# Mutating a helical minibinder against flavin reductase

This site on a Burkholderiales flavin reductase posed a mixed chemical problem. Hydrophobic side chains lay among charged groups and exposed loop backbone, so a binder had to cover the greasy patches without leaving buried polar groups unpaired.

Target sequence: MNSALPTSVLRSALPFSQREFRDALGQFATGVTIITARSAEGHAVGSTVSSFNALSLAPSLVLWSLGLKANSLPVFRHCTHYAIHVLAASQKPLAELFARKGADRFSHTPHHDSEHGVPLLEGCSAVFECRNLRQHEEGDHLLFIGEVDRCEHHTDRAPLLYHSGHMHAHGFVR

Starting binder, 65 residues forming two helices: SEAEEYEFQLLVYRAMMAQLILLIAIAENSPEPDEKELRELEEQFENVMVRYFAALAEYEEAQAQ

Here is the predicted structure of the unmutated complex.
């Protein structure tokens, strides 16, 4: 990357505001995920994430990012496995819970453990169980590359959609 | 290859911006908004956005050669 140039010089070349670009990006609908892991001490962590992407089919790789200031970062940085949950439309309150600072995320959230001790949230539209393959620090975020060991999906559970800055609990638009 | 490295970097920046859009929306709509947190998130988005477009320009230049 040509990071030698000052941000002010790079910014002045763009013919639109940050707000204009964010609004345009917001028209691209995505799913909403919660990503979970467990610390070496046995503490469950989880975070609502919208940066999930497929990366490769062979090998089966996925990508996501987490801010360096996230309280869960030390657990995700060092865990061997984590799980990525594509939320169902009915799970909007769960997405909000796992995004809120200081929330008690697991006491009232139905879950069970994978073979690797990773919390698996119940009722989701899809689940990807991942090995924590690589991480890359990029600016104020840590990028994770995971290798998918197991996955499942439930076509009868419409996914929760994120569009125009809002989560939409109504399922697919016809 | 060099094209694949640029494409990966662009994907990374897009993922980071998607995450920041979600975090900004949560902060803006919080019952107890934290203006310092919102400004920090917006600054992070600005930095990623300008790096994304700089990387895109480099990618396009590399493909022209």
């Amino acid at each position: 990357m040509n990071s030698a140039l000052p941000t002010s010089v790079l910014r002045s070349a763009l013919p639109f505001s940050q707000r204009e670009f964010r609004d345009a990006l917001g028209q691209f609908a995505t799913g909403v995920t919660i990503i979970t892991a467990r610390s070496a001490e046995g503490h469950a962590v989880g975070s609502t994430v919208s940066s999930f992407n497929a990366l490769s089919l062979a090998p089966s790789l996925v990508l996501w990012s987490l801010g360096l200031k996230a309280n869960s970062l030390p657990v995700f940085r060092h865990c061997t496995h984590y799980a990525i949950h594509v939320l169902a439309a009915s799970q909007k309150p769960l997405a909000e819970l796992f995004a809120r600072k200081g929330a008690d995320r697991f006491s009232h959230t139905p879950h069970h453990d994978s073979e690797h001790g990773v919390p698996l949230l119940e009722g989701c539209s899809a689940v990807f169980e991942c090995r924590n393959l690589r991480q890359h620090e990029e600016g104020d975020h840590l990028l994770f590359i995971g290798e998918v060991d197991r996955c499942e999906h439930h076509t009868d559970r419409a996914p929760l959609l994120y569009h125009s800055g809002h989560m939409h609990a109504h399922g697919f638009v016809r | 290859s060099e094209a694949e490295e640029y494409e990966f970097q662009l994907l990374v920046y897009r993922a980071m911006m998607a995450q920041l859009i979600l975090l900004i929306a949560i902060a803006e709509n919080s019952p107890e908004p934290d203006e310092k947190e919102l400004r920090e998130l917006e600054e992070q988005f600005e930095n990623v956005m300008v790096r994304y477009f700089a990387a895109l320009a480099e990618y396009e230049e590399a493909q022209a050669q």

Nothing was measured experimentally; all structures and binding effects were computational predictions. Each mutant was made from, and compared with, the current lead, initially the starting binder.

## Tyr13→Ile

Binder Tyr13, in the first helix, rested against target Glu138 and hydrogen-bonded to it. The predicted verdict on Tyr13→Ile was greatly reduced binding. No reliable bound structure emerged, perhaps because isoleucine lacks both the hydroxyl and the ring's reach.

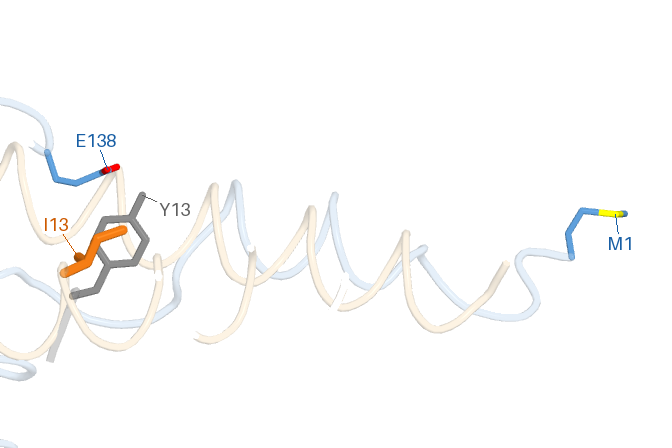
Tyr13→Ile near target Met1 and Glu138, with the old side chain gray, the new one orange and target residues blue. Here and below, any dashes link polar atoms that lie close in one sampled model; the text goes by what most predictions agree on, which may be fewer bonds.

## Tyr13→Glu

This mutation put a carboxylate at the same position, facing target Glu138. When introduced into the binder, it severely impaired predicted binding. The complex could not be modelled with confidence. Charge repulsion may have contributed, but both replacements pointed to a need for tyrosine's ring, hydroxyl or both.

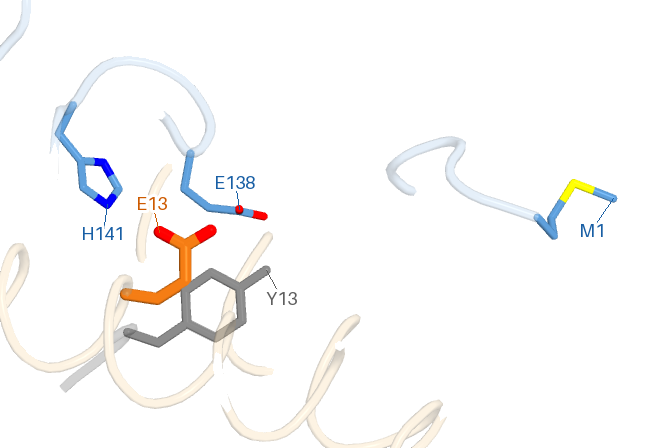
Tyr13→Glu with target Met1, Glu138 and His141.

## Glu42→Asp, Phe45→Leu and Glu46→Asp

In the binder's second helix, Glu42 and Glu46 formed salt bridges with target Arg22 and Arg11, respectively, and both hydrogen-bonded to target Gln18. Binder Phe45 lay against target Gln18, Phe21 and Arg22. The mutant was dropped, predicted to bind far worse. Its placement was uncertain. Shorter side chains may have fallen short of their partners, though no single mutation could be blamed.

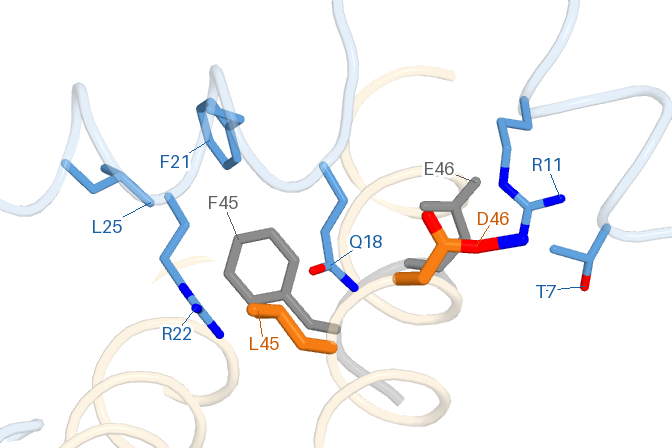
Phe45→Leu and Glu46→Asp with target Arg11, Gln18, Phe21 and Arg22.

## Gln19→Met

From the first helix, binder Gln19 touched target Val49 and hydrogen-bonded to the backbone of target Thr48, Ser50 and Ser51, as well as the Ser51 side chain. Predicted binding under Gln19→Met was greatly impaired, and no dependable pose remained. Methionine has similar length but lacks the polar head that this loop probably required.

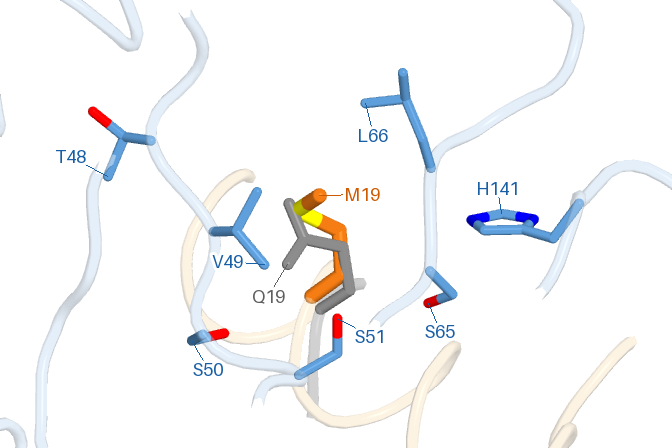
Gln19→Met beside target Thr48, Val49, Ser50 and Ser51.

## Met16→Ile

Binder Met16, a helical turn away, contacted the target strand residues Glu138 and His141. The computed verdict on Met16→Ile was improved binding, and this mutant became the current lead. Ile16 kept both contacts, while binder Gln44 gained a hydrogen bond to target His141. A compact, less flexible side chain may have let the helices settle more favorably.

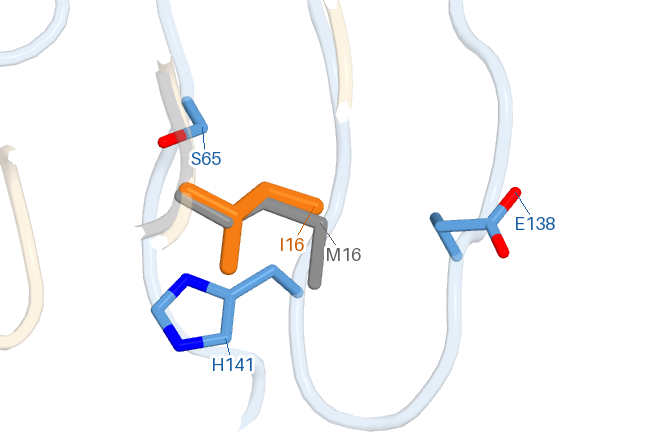
Met16→Ile with target Ser65, Glu138 and His141.

## Phe8→Ala, Glu40→Met and Phe45→Tyr

In the current lead, Phe8 touched target Leu55 and Ile145, Glu40 paired with target Lys69, and Phe45 still met target Gln18, Phe21 and Arg22. Introduced together, these mutations sharply impaired predicted binding. No trustworthy complex resulted. Lost hydrophobic bulk, a lost salt bridge and a buried hydroxyl were all plausible causes that could not be separated.

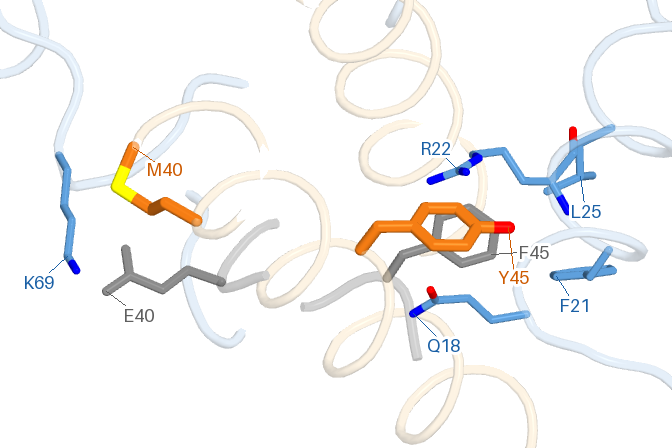
Phe45→Tyr and Glu40→Met with target Gln18, Phe21, Arg22 and Lys69.

## Leu22→Ile, Lys36→Glu and Val50→Gln

Binder Leu22 sat against target Thr48, Val49, Ser50 and Tyr162. On the binder's second helix, Val50 touched target Arg11, while Lys36 had no consistent partner. This mutant was set aside, expected to bind worse.

Ile22 retained only target Ser50 and Tyr162, and Gln50 merely grazed the surface. Binder Glu46 lost its packing and salt bridge with target Arg11, and binder Gln44 its bond to target His141. Looser contact along both helices probably contributed.

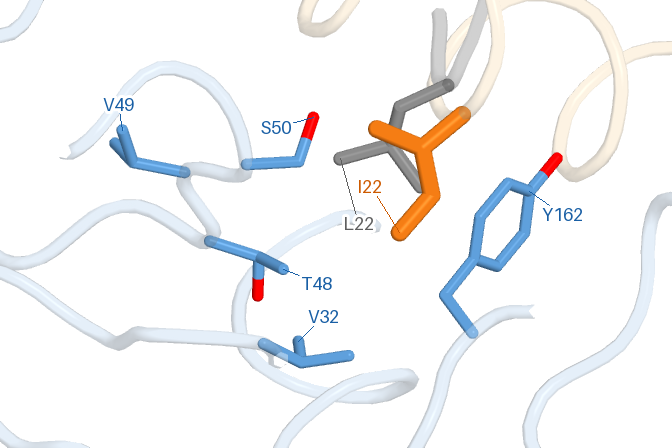
Leu22→Ile with target Thr48, Val49, Ser50 and Tyr162.

## Val12→Leu

Binder Val12, in the first helix, fitted against target Glu138 and Leu143. Modelled binding under Val12→Leu was impaired. Leu12 kept Leu143 but lost Glu138, although binder Ile16 and Val50 gained contacts with target Leu143 and Leu14, respectively. The smaller valine probably fitted this strand surface better.

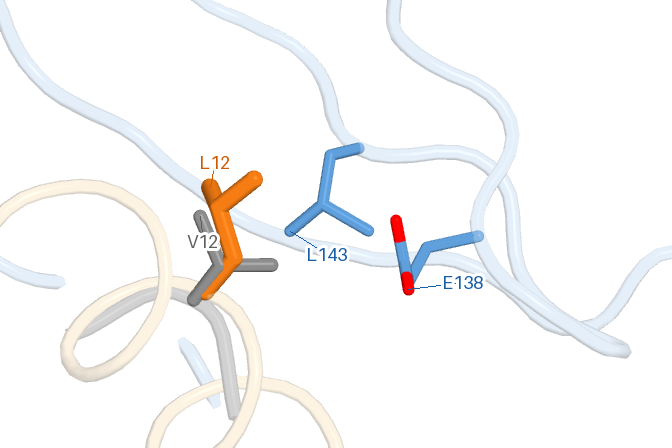
Val12→Leu beside target Glu138 and Leu143.

## Leu22→Phe

This mutation placed a ring in the first helix, where binder Leu22 met target Thr48, Val49, Ser50 and Tyr162. The predicted verdict was improved binding, making this the current lead. Phe22 exchanged target Val49 for Ala99 and kept the other partners, while binder Phe8 gained target Leu143. The broad ring may have filled the space beside target Tyr162 better than leucine or isoleucine.

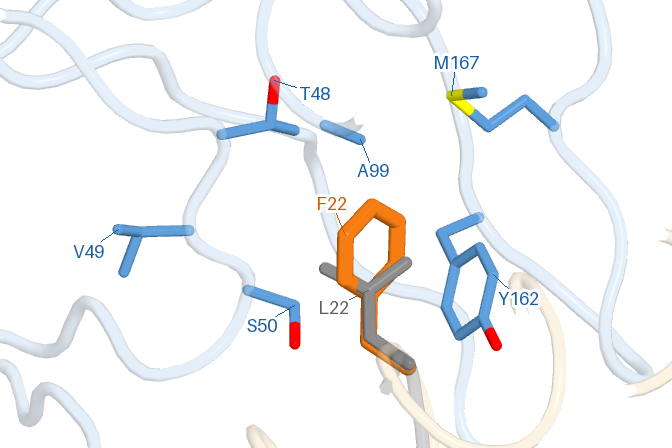
Leu22→Phe with target Thr48, Ser50, Ala99 and Tyr162.

## Met17→Arg

Binder Met17, in the first helix, leaned on target Phe21. When introduced here, arginine greatly impaired predicted binding. The binder could not be placed reliably. A charged group probably suited this hydrophobic patch less well than methionine did.

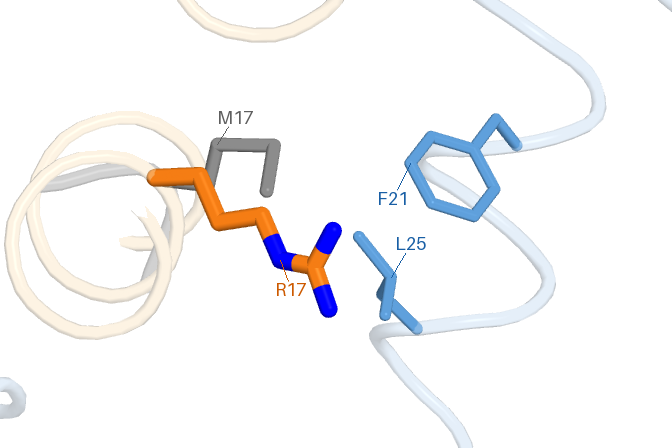
Met17→Arg near target Phe21 and Leu25.

## Ala15→Asn, Gln19→Glu and Glu43→Arg

Binder Ala15 only brushed target Ser51, Leu63, Ser65 and Leu143. Binder Gln19 hydrogen-bonded to target Ser50 and Ser51, and Glu43, on the second helix, had no stable contact. The mutant was a keeper, predicted to bind better, and became the current lead.

Asn15 hydrogen-bonded to the backbone of target Ser51 and Ser65 and to the Ser65 side chain, and touched target Leu63, Trp64 and Leu143. Glu19 preserved the loop hydrogen bonds, and Arg43 formed a salt bridge with target Asp140.

There were costs: binder Glu40 now lay near the like-charged target Asp140, and binder Phe8, Phe22 and Gln44 lost their links to target Leu143, Ala99 and His141, respectively. The new polar pairings apparently outweighed these, although no mutation was isolated.

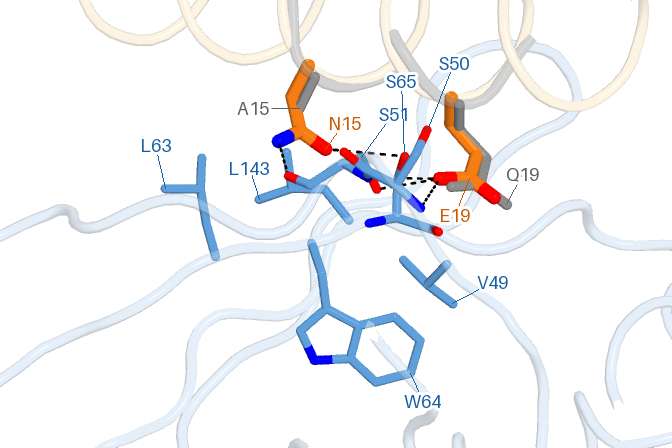
Gln19→Glu and Ala15→Asn with target Ser50, Ser51, Leu63, Trp64 and Ser65.

## Ile26→Met

Binder Ile26, late in the first helix, had no persistent target contact in the current lead. Predicted binding under Ile26→Met was essentially preserved, and the mutation was not carried forward. Met26 reached target Met167, but this peripheral contact apparently added little.

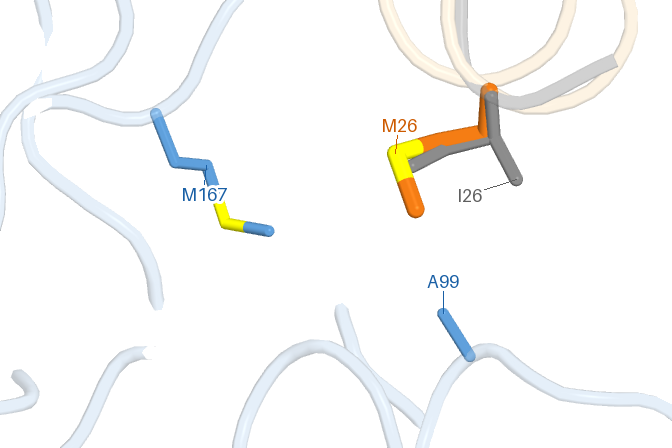
Ile26→Met near target Ala99 and Met167.

## Met17→Arg, Glu40→Asp and Arg51→Lys

In the binder, Met17 touched target Phe21, Glu40 lay near target Asp140, and Arg51 hydrogen-bonded to the backbone of target Ser3. The computed verdict on the combination was reduced binding.

Asp40 and Lys51 formed salt bridges with target Lys69 and Glu138, respectively, while Arg17 met target Leu25 instead of Phe21. Binder Phe45 and Glu46 lost packing against target Phe21 and Arg11, and binder Glu42 lost its backbone hydrogen bond with target Gln18. Given its earlier result, Arg17 was the likeliest cause, though a bound pose survived this time.

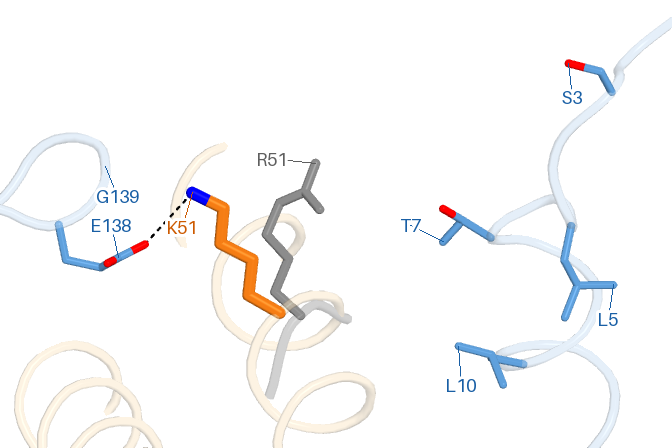
Arg51→Lys, from the triple mutant, with target Ser3, Glu138 and Gly139.

## Ala27→Val

Binder Ala27, in the first helix, made no lasting contact with the target. Introducing valine had no appreciable effect on predicted binding, and the current lead stood. Val27 found no partner either, which probably explained the indifference.

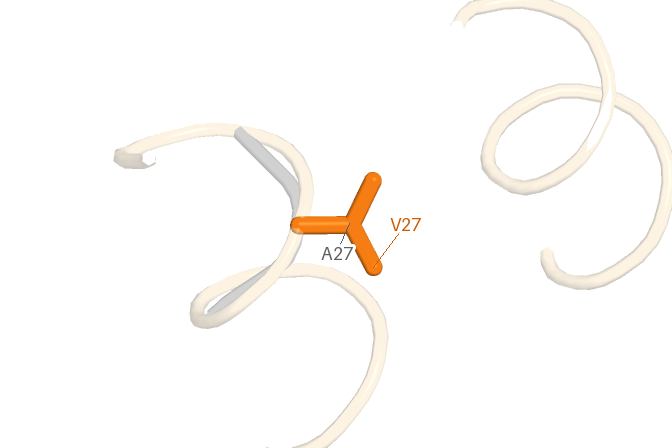
Ala27→Val, with no target residue near enough to draw.

## Arg51→Lys

Here binder Arg51, which bonded from the second helix to the backbone of target Ser3, was changed alone. The mutant brought no real predicted gain or loss and was not retained. Lys51 paired with target Glu138, while binder Val50 lost target Arg11, apparently an even trade. This suggested that the preceding triple mutant's decline involved its other mutations.

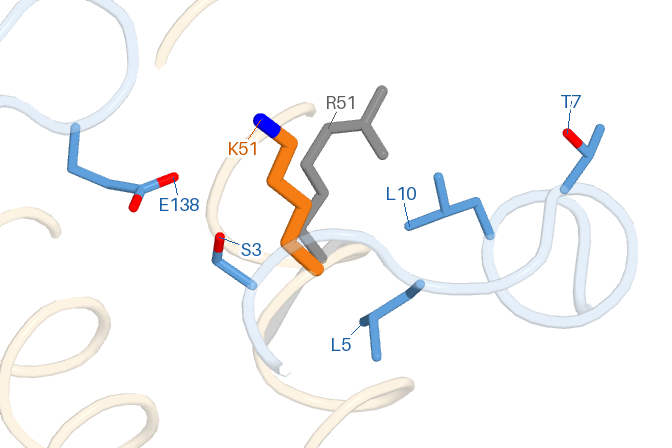
Arg51→Lys with target Ser3, Leu10 and Glu138.

## Ile24→Asp

Binder Ile24, in the first helix, lay against target Arg22. Predicted binding under Ile24→Asp was severely impaired, leaving no credible docked arrangement. Although aspartate can pair with arginine, this position probably needed nonpolar bulk against the arginine's side chain.

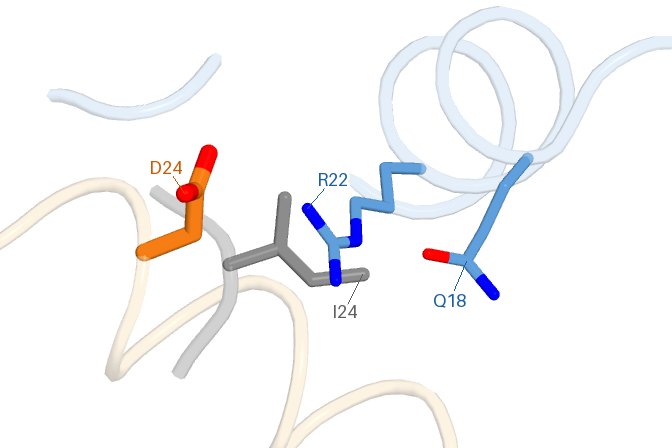
Ile24→Asp near target Gln18 and Arg22.

## The final design and the target's preferences

The best design carried Ala15→Asn, Met16→Ile, Gln19→Glu, Leu22→Phe and Glu43→Arg. It was predicted to bind far better than the starting binder, with a confidently modelled interface.

Final sequence: SEAEEYEFQLLVYRNIMAELIFLIAIAENSPEPDEKELRELERQFENVMVRYFAALAEYEEAQAQ

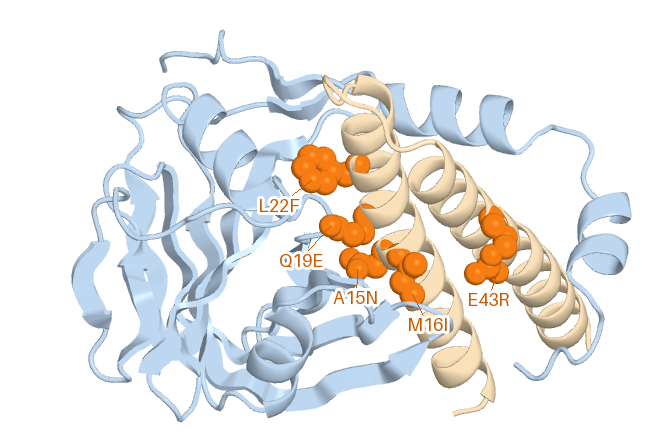
The whole final complex, with the target pale blue, the binder pale orange and side chains that differ from the start as orange spheres.

Against the target's strands, the predictions favored compact branched side chains at binder positions 12 and 16, tyrosine at 13 and phenylalanine at 22. Around target Ser50, Ser51 and Ser65, they favored hydrogen-bonding groups: glutamine at binder position 19 or, in the best combination, glutamate there with Asn15 and Arg43, the latter facing target Asp140. Against the target's helices, they favored keeping binder Met17 and Ile24 nonpolar. Binder Glu42, Phe45, Glu46 and Val50 also appeared worth retaining, although they were changed only in combinations.

The predictions disfavored charge at binder positions 17 and 24, a nonpolar side chain at 19, extra bulk at 12 and shortening 42, 45 and 46 together. The mutations tried at 26, 27 and 51 made little predicted difference on their own, even where they created a new contact.